# Side chains at a glutathione S-transferase interface

The target is a putative bacterial glutathione S-transferase: MDKFTLVIGNKAYSSWSLRPWLALRHVGASFEEEVIPLRTEGTKAAILAHNPAGKVPVLKHGALTVWDSLAICEYLAELFPAAGLWPEDPAARAVARSVSAEMHSGFLDLRRNLFMDLKQRRHDPVRRSAAADDIARVTALWSDCRARFGAGGPFLFGRFSIADCMYAPVCTRFVTWNVAMDAGARAYVEAIYALPAMRDWVAAAEAEAWVVDFDAK

The starting design is a 94-residue minibinder: SFRERLLAKKVRKIRKAREFFGDKNLEDFARVIKLVAMGMVAALSGDDDADDIDLAADDDDDDEAVKEILEEVAEELGPIDPKTSALAKKLARS

Co-folded model of the target and the binder:
């Protein structure tokens, strides 16, 4: 099989990069990482050298370039069908895709106000208030998925799936920003953080020398 | 229209936040109003595949769009919550 290379942003901050990175780890693929520090003079040129869309993450597989976090996850689901990146049950799979697409294209208040930052804990009730409707929707969505389809495991659809890849960055936002969580939400966040891959990502993110100042004016 | 429905949603969010911050936390409440206006500017751009780090970045080029939204918020709040309307107008001028 041709070599995989995943081009990503700083692990402490890049929520989009985490999504397919977890998928690659789940399928057991061997891959190289190319980390591009975000918010530098050279950032855009470095990304454009890999992806004319000008965004991370980017998957390189032989001569093929795949971009967009969800598109990469779907490509891996096709290449590694035995890994079970989508639920086997057609109804569960349809809902898993729906909630993945909702995370992919929505939750702008959550994403903007409670940005991913694995190097800090942040206490900002103003930002939590601005994201409150999105927090409530995510919490309800997690509860519904786990109640309807979560039997057999601790993840949204029981076994780990692309839906969990999409929501793992949200778990980090809840931890970083000290979002109040009910027991179900806390259990899900703990299940994500217990993944060996997630522990590796967090450790690498904490070790990164780059620091981005989101609050600088 | 879509813009009008979005504005109404943002105004409702601001009104709910007032219950939490009230008069005791006026500086924090002003921050909520500004953050909500910034969120509306982002939603109107239609860019739903942007890197989250870029969404969190402060950009002086967006200041005029944010000021315009703050004026619209102030107009919508005027008959309902004149105090919050006045705060939104102050923020639009700053």

The binder's first two helices lie against target Val126, Ser129 and Ala130, with salt bridges to target Asp109 and Asp124. An acidic loop and helix 3 meet a region where target Lys55, Arg111, Arg112 and Arg173 mix with the nonpolar Leu38, Phe115 and Phe214.

All structures and binding effects here are computed, not measured. Each step is compared with the current lead, initially the starting design.

## Step 1: A56Q

Q: Binder Ala56, in helix 3, rests against target Phe115 and Phe214. Is the A56Q variant predicted to bind better or worse?

A: Neither; predicted binding is about the same, so alanine stays. Gln56 keeps those contacts and adds backbone-mediated hydrogen bonds with target Arg39 and Arg112, which may only repay the cost of shedding water.

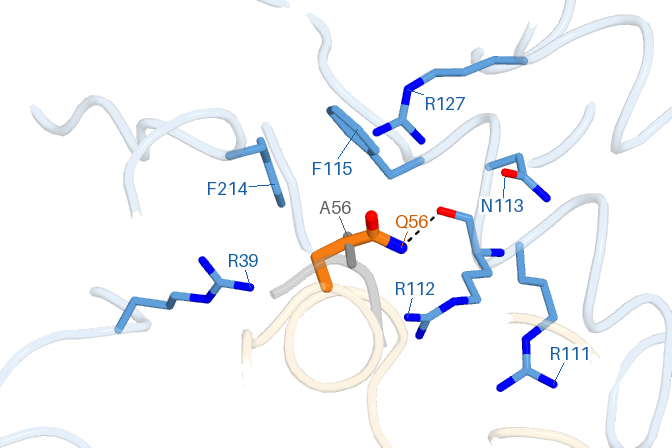
A56Q, with the old side chain gray, the new one orange, and target residues including Phe115 and Phe214 blue. Each close-up shows one of several predicted models, with close polar atoms joined by dashes; the text counts only contacts that most of the models share.

## Step 2: L35K+G39Q

Q: In binder helix 2, Leu35 contacts target Val126, Arg127 and Ala130, while Gly39 grazes target Asp109 and Arg112. Does L35K+G39Q impair binding?

A: Yes, predicted binding is severely impaired, and the pair is dropped. No reliable pose emerges. A buried lysine charge or crowding by glutamine could be responsible, but their effects cannot be separated.

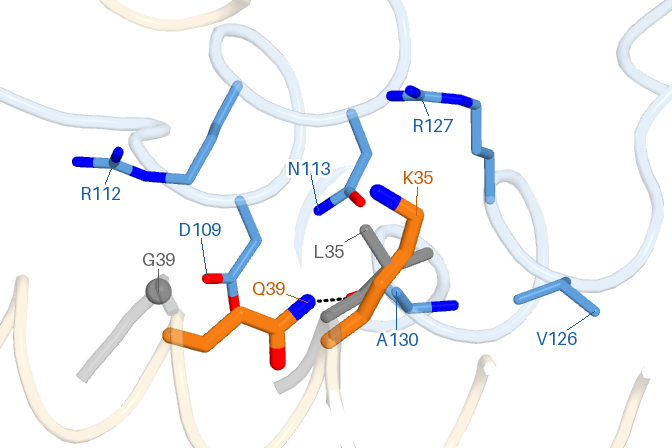
L35K+G39Q with target Asp109, Arg112, Val126 and Ala130.

## Step 3: I53A

Q: Binder Ile53, in helix 3, touches target Tyr13, Leu38, Val212 and Phe214. Is I53A bad news for binding?

A: No, good news: predicted binding rises, and this variant becomes the current lead. Ala53 sits against target Leu38 and Arg39, and binder Leu55 gains packing with target Arg111 and Arg112. The smaller side chain may let the helix settle more comfortably.

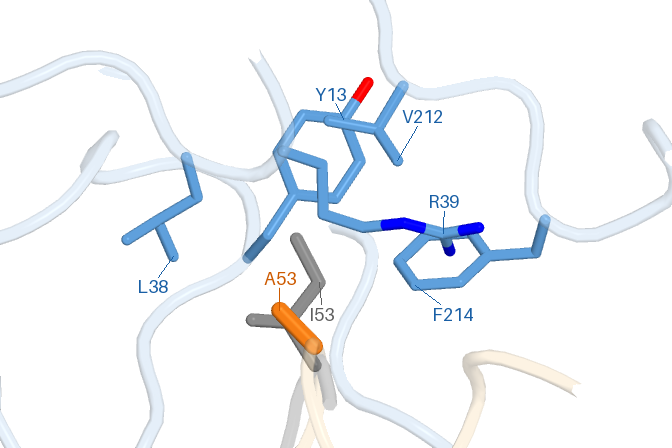
I53A with target Tyr13, Leu38, Arg39 and Phe214.

## Step 4: D52V

Q: Binder Asp52, in helix 3, pairs with target Arg173, touches target Phe115, and hydrogen-bonds to target Ser15 and the Met116 backbone. Would D52V be a gain or a loss?

A: A predicted loss, so aspartate stays. Val52 contacts target Arg112 and Phe214, and its backbone bonds to target Arg39, but binder Leu55 loses packing. Nonpolar contact probably cannot replace the salt bridge and side-chain hydrogen bonds.

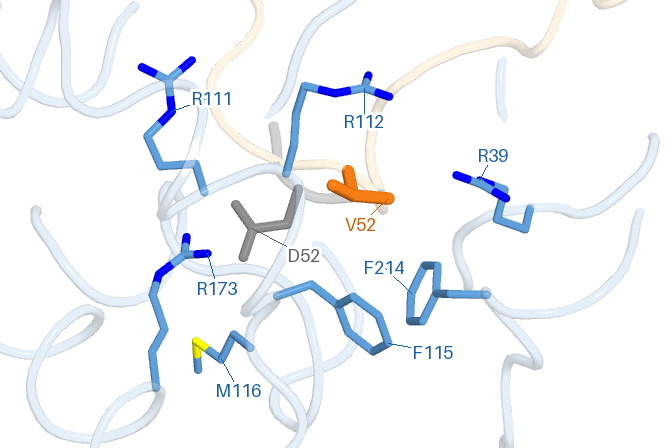
D52V with target Arg112, Phe115, Arg173 and Phe214.

## Step 5: A53D

Q: Binder Ala53 lies against target Leu38 and Arg39. Does A53D favor or disfavor binding?

A: It disfavors predicted binding and is not kept. Asp53 retains target Leu38 and hydrogen-bonds to target Ser14 and the Ser15 backbone. However, binder Asp51 loses its own bond to that Ser14, and binder Leu55 loses some packing. The neighboring carboxylates may compete for one polar site.

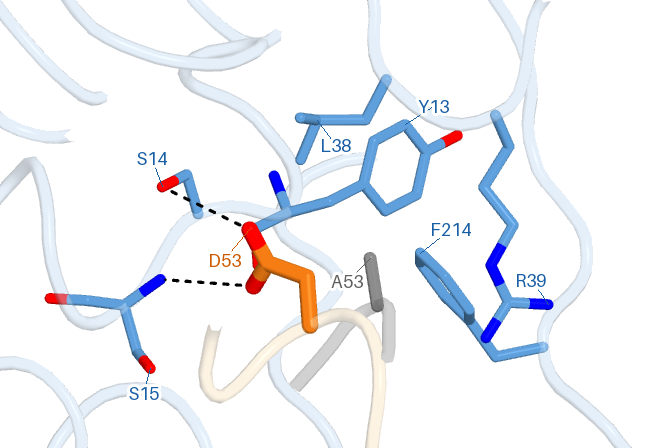
A53D with target Ser14, Ser15 and Leu38.

## Step 6: F21W

Q: Binder Phe21, in helix 1, covers target Val126 and Ser129. Should F21W bind better or worse than the current lead?

A: Modelled binding is about the same, and phenylalanine remains. Trp21 keeps the packing, reaches target Pro125 and hydrogen-bonds to target Ser129. Either aromatic ring seems sufficient for this surface.

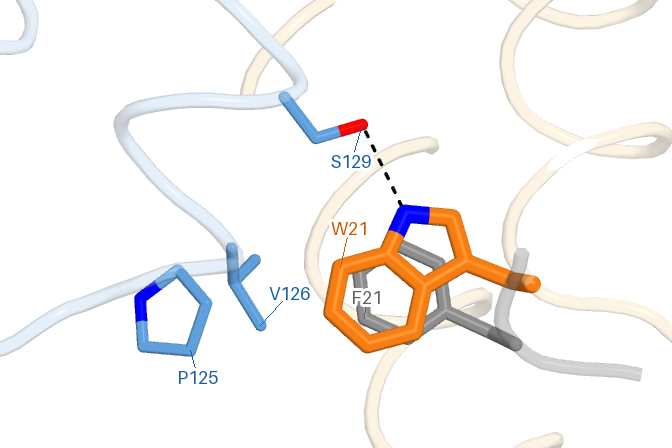
F21W with target Pro125, Val126 and Ser129.

## Step 7: D51W

Q: Binder loop residue Asp51 touches target Trp16 and hydrogen-bonds to target Ser14 and the Ser15 backbone. Does D51W impair binding?

A: Yes, computed binding is impaired, so Asp51 stays. The pose shifts, with Trp51 lying on target Leu108, Arg111 and Arg112, the same partners that binder Leu55 loses. The bulky ring appears to displace useful packing while giving up polar contacts.

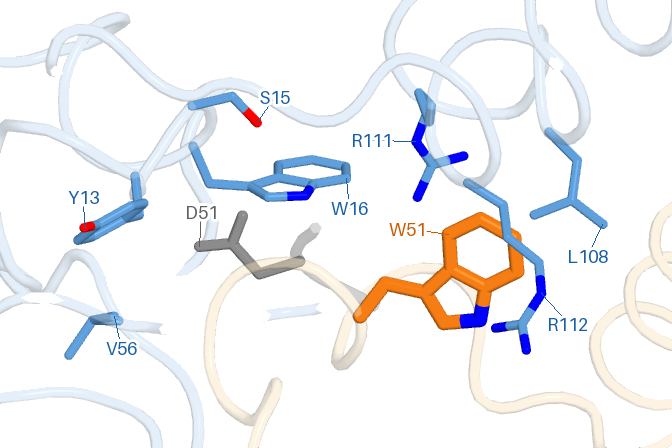
D51W with target Ser15, Trp16, Leu108 and Arg111.

## Step 8: F20E+D61V

Q: Binder Phe20, in helix 1, and Asp61, in a loop, have no consistent target partners. Is F20E+D61V bad news for binding?

A: No, predicted binding improves, and both replacements enter the current lead. Glu20 hydrogen-bonds to target Ser129, while Val61 just brushes target Arg112. Binder Asp54 gains a salt bridge with target Arg39, and binder Ala53 and Ala57 gain packing. Helix 3 may be better seated, though neither replacement can be credited alone.

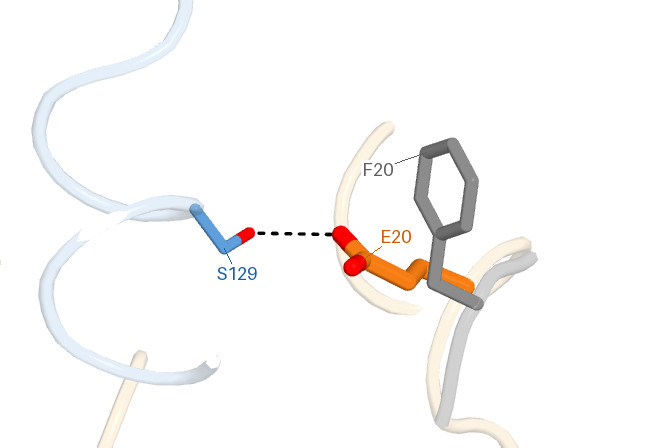
F20E with target Ser129.

## Step 9: D51F

Q: Binder Asp51 now hydrogen-bonds to target Ser14 and touches target Leu38 and Val56. Would D51F be a gain or a loss?

A: A loss in predicted binding, and it is set aside. Phe51 finds no lasting partner, and binder Asp54 trades its salt bridge for contacts with target Ser15 and Trp16. Together with D51W, this suggests that a small polar residue suits the loop better than an aromatic one.

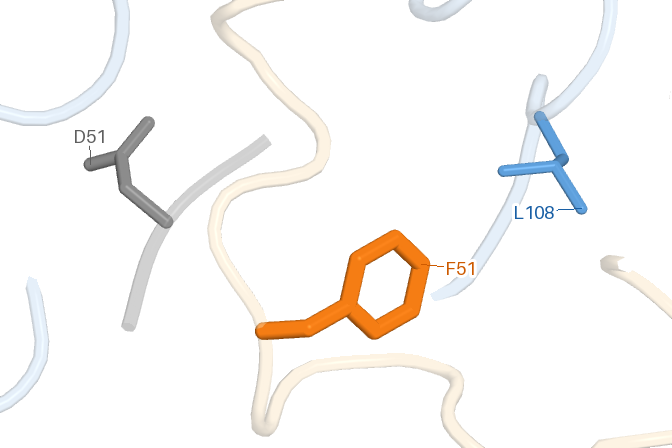
D51F with target Leu108, the old binder superimposed on the new pose.

## Step 10: L35M+M38R

Q: In binder helix 2, Leu35 meets target Val126, Arg127 and Ala130, and Met38 leans on target Arg112. Does L35M+M38R favor or disfavor binding?

A: It disfavors modelled binding, so neither replacement is kept. Met35 retains only target Arg127, and Arg38 brings positive charge close to target Arg112. Lost packing, repulsion or both may outweigh a new contact from binder Ala42.

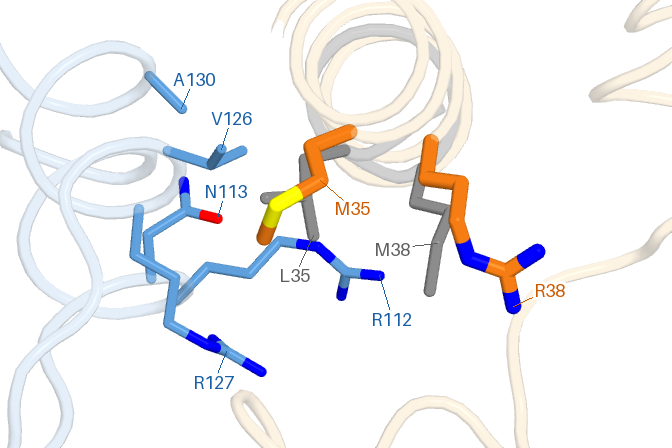
L35M+M38R with target Arg112, Val126, Arg127 and Ala130.

## Step 11: A50Q

Q: Binder loop residue Ala50 shares a backbone-to-backbone hydrogen bond with target Val56. Is A50Q expected to bind better or worse?

A: Neither; the prediction is about the same, and alanine stays. Gln50 lacks that bond and only skims target Trp16, suggesting that little depends on this position.

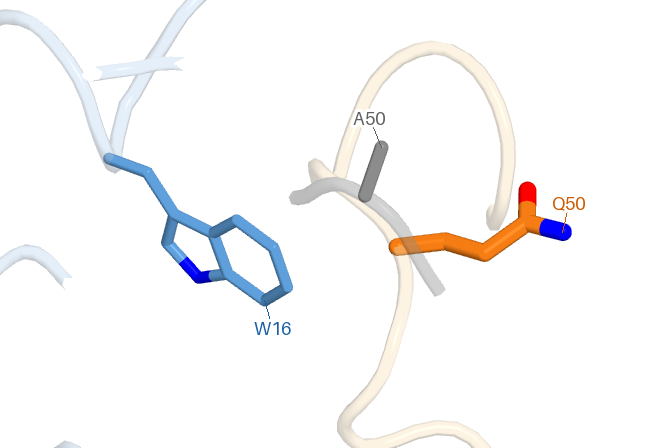
A50Q with target Trp16, the old binder superimposed on the new pose.

## Step 12: F21Q

Q: Binder Phe21 still rests on target Val126 and Ser129. Does F21Q impair binding?

A: Yes, predicted binding drops, so the ring stays. Gln21 hardly reaches target Ser129, and binder Glu20 loses its hydrogen bond there. Since tryptophan is tolerated, a broad nonpolar face is probably what matters.

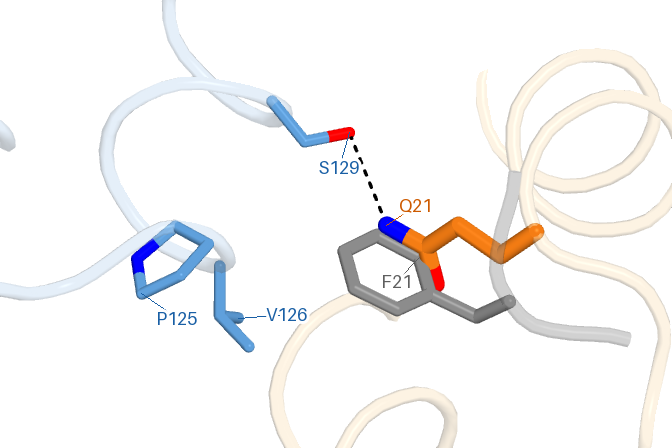
F21Q with target Pro125, Val126 and Ser129.

## Step 13: K13R

Q: Binder Lys13, in helix 1, forms salt bridges with target Asp109 and Asp133 and hydrogen-bonds to the target's Ala130 backbone. Is K13R bad news?

A: No, good news: computed binding rises, and K13R joins the current lead. Arg13 keeps the bridge to target Asp133 and bonds to the target's Ser129 backbone, while binder Val36 gains contact with target Ala130. Arginine's longer reach and broader charged group may fit this helix better.

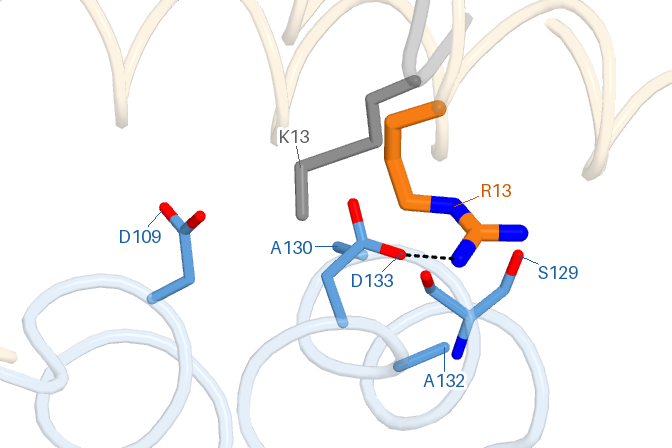
K13R with target Asp109, Ser129, Ala130 and Asp133.

## Step 14: E20A+V32L

Q: Binder Glu20 hydrogen-bonds to target Ser129, and binder Val32, in helix 2, touches target Val126. Would E20A+V32L be a gain or a loss?

A: Neither one is predicted, so the current lead stands. Ala20 loses contact, while Leu32 spreads over target Val126, Ser129 and Ala130. Binder Leu35 and Val36 lose their hold on that Ala130, so gains and losses may cancel.

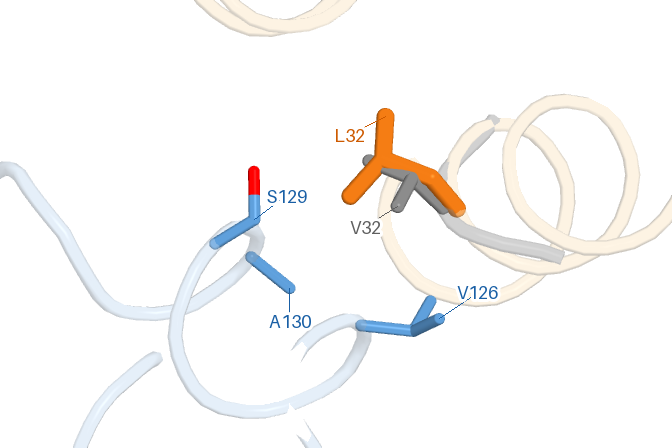
V32L with target Val126, Ser129 and Ala130.

## Step 15: A43W

Q: Binder Ala43, in helix 2, makes glancing contact with target Leu108. Does A43W favor or disfavor binding?

A: It does neither in the prediction and is not adopted. Trp43 settles against target Leu108, and the binder's Asp48 backbone gains a hydrogen bond to target Lys44. The contacts do not explain the lack of benefit.

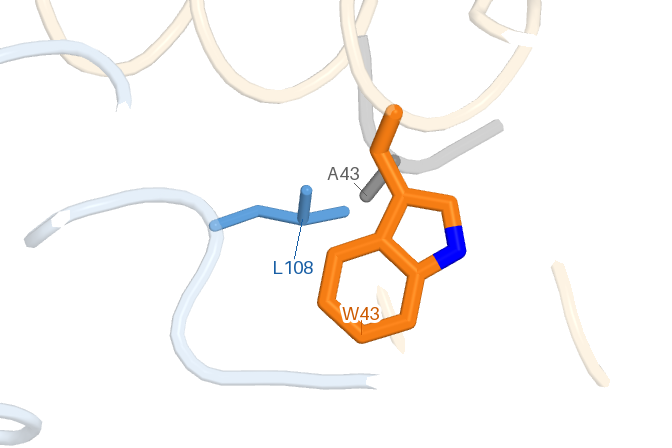
A43W with target Leu108.

## Step 16: A53S

Q: Binder Ala53 now touches target Phe214. Should A53S bind better or worse than the current lead?

A: Expected binding is about the same, and alanine remains. Ser53 meets target Tyr13, while binder Asp52 and Asp54 lose polar contacts at no evident cost. Across the variants at position 53, being small and uncharged seems to matter most.

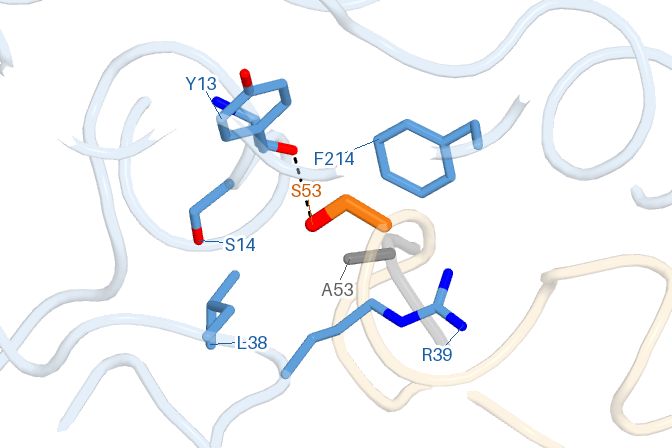
A53S with target Tyr13, Arg39 and Phe214.

## Step 17: D48L

Q: Binder loop residue Asp48 hydrogen-bonds through its backbone to target Arg111. Does D48L impair binding?

A: No, predicted binding is left intact, though the current lead is unchanged. Leu48 keeps the bond and adds contact with target Leu108. A backbone interaction plausibly tolerates either side chain.

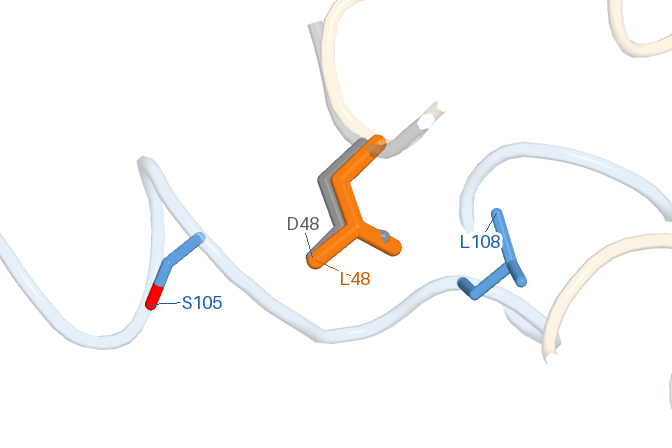
D48L with target Ser105 and Leu108.

## Step 18: D54W

Q: Binder Asp54, in helix 3, forms a salt bridge with target Arg39. Is D54W bad news for binding?

A: No, the prediction is neutral, and aspartate stays. Trp54 lies against target Arg39, Thr43 and Lys44, and this packing may offset the lost charge pair.

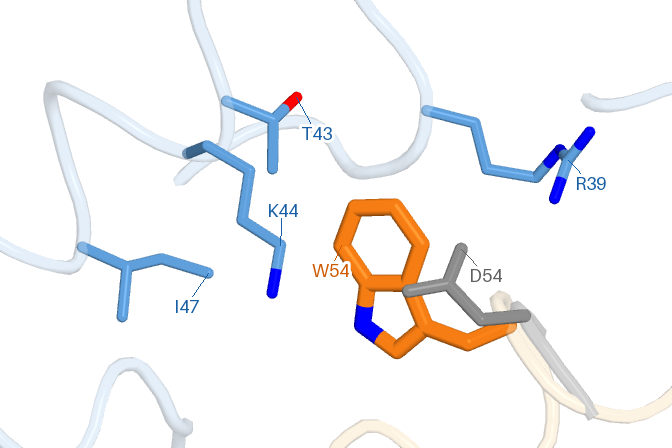
D54W with target Arg39, Thr43 and Lys44.

## The resulting design

The best design carries K13R+F20E+I53A+D61V and is predicted to bind far better than the start, with a confidently modelled interface.

Its sequence is: SFRERLLAKKVRRIRKAREEFGDKNLEDFARVIKLVAMGMVAALSGDDDADDADLAADDDVDDEAVKEILEEVAEELGPIDPKTSALAKKLARS

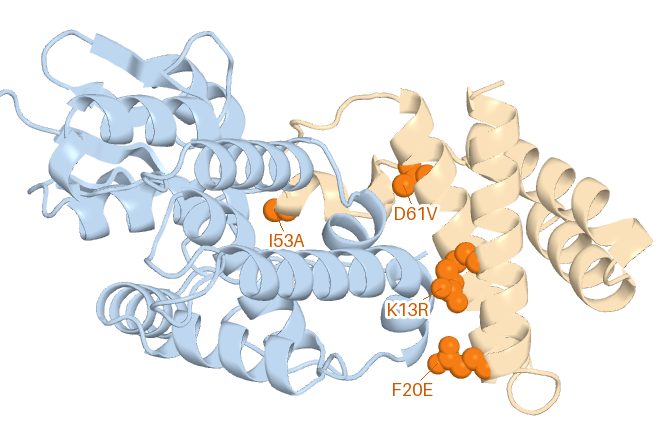
The whole final complex, with the target pale blue, the binder pale orange, and side chains that differ from the start as orange spheres.

## What this target wants from a binder

Around target Val126, Ser129 and Ala130, the predictions favor nonpolar packing bordered by complementary charges. That means an aromatic ring at binder position 21 and arginine at position 13, facing target Asp133. They also favor retaining binder Leu35, Met38 and Gly39, although these are varied only in pairs.

Near target Ser15, Arg111 and Arg173, they favor aspartate at binder positions 51 and 52 and a small, uncharged residue at 53. Binder Leu55 appears to support this region by packing against target Leu108, Arg111 and Arg112, contacts that erode in several lower-ranked variants. Binder Glu20 and Val61 are favored as a pair, while the replacements tried at 43, 48, 50, 54 and 56 make little predicted difference.

The predictions argue against aromatics at binder position 51, valine at 52, isoleucine or aspartate at 53, glutamine at 21, and the paired replacements that add positive charge to the contact face of helix 2.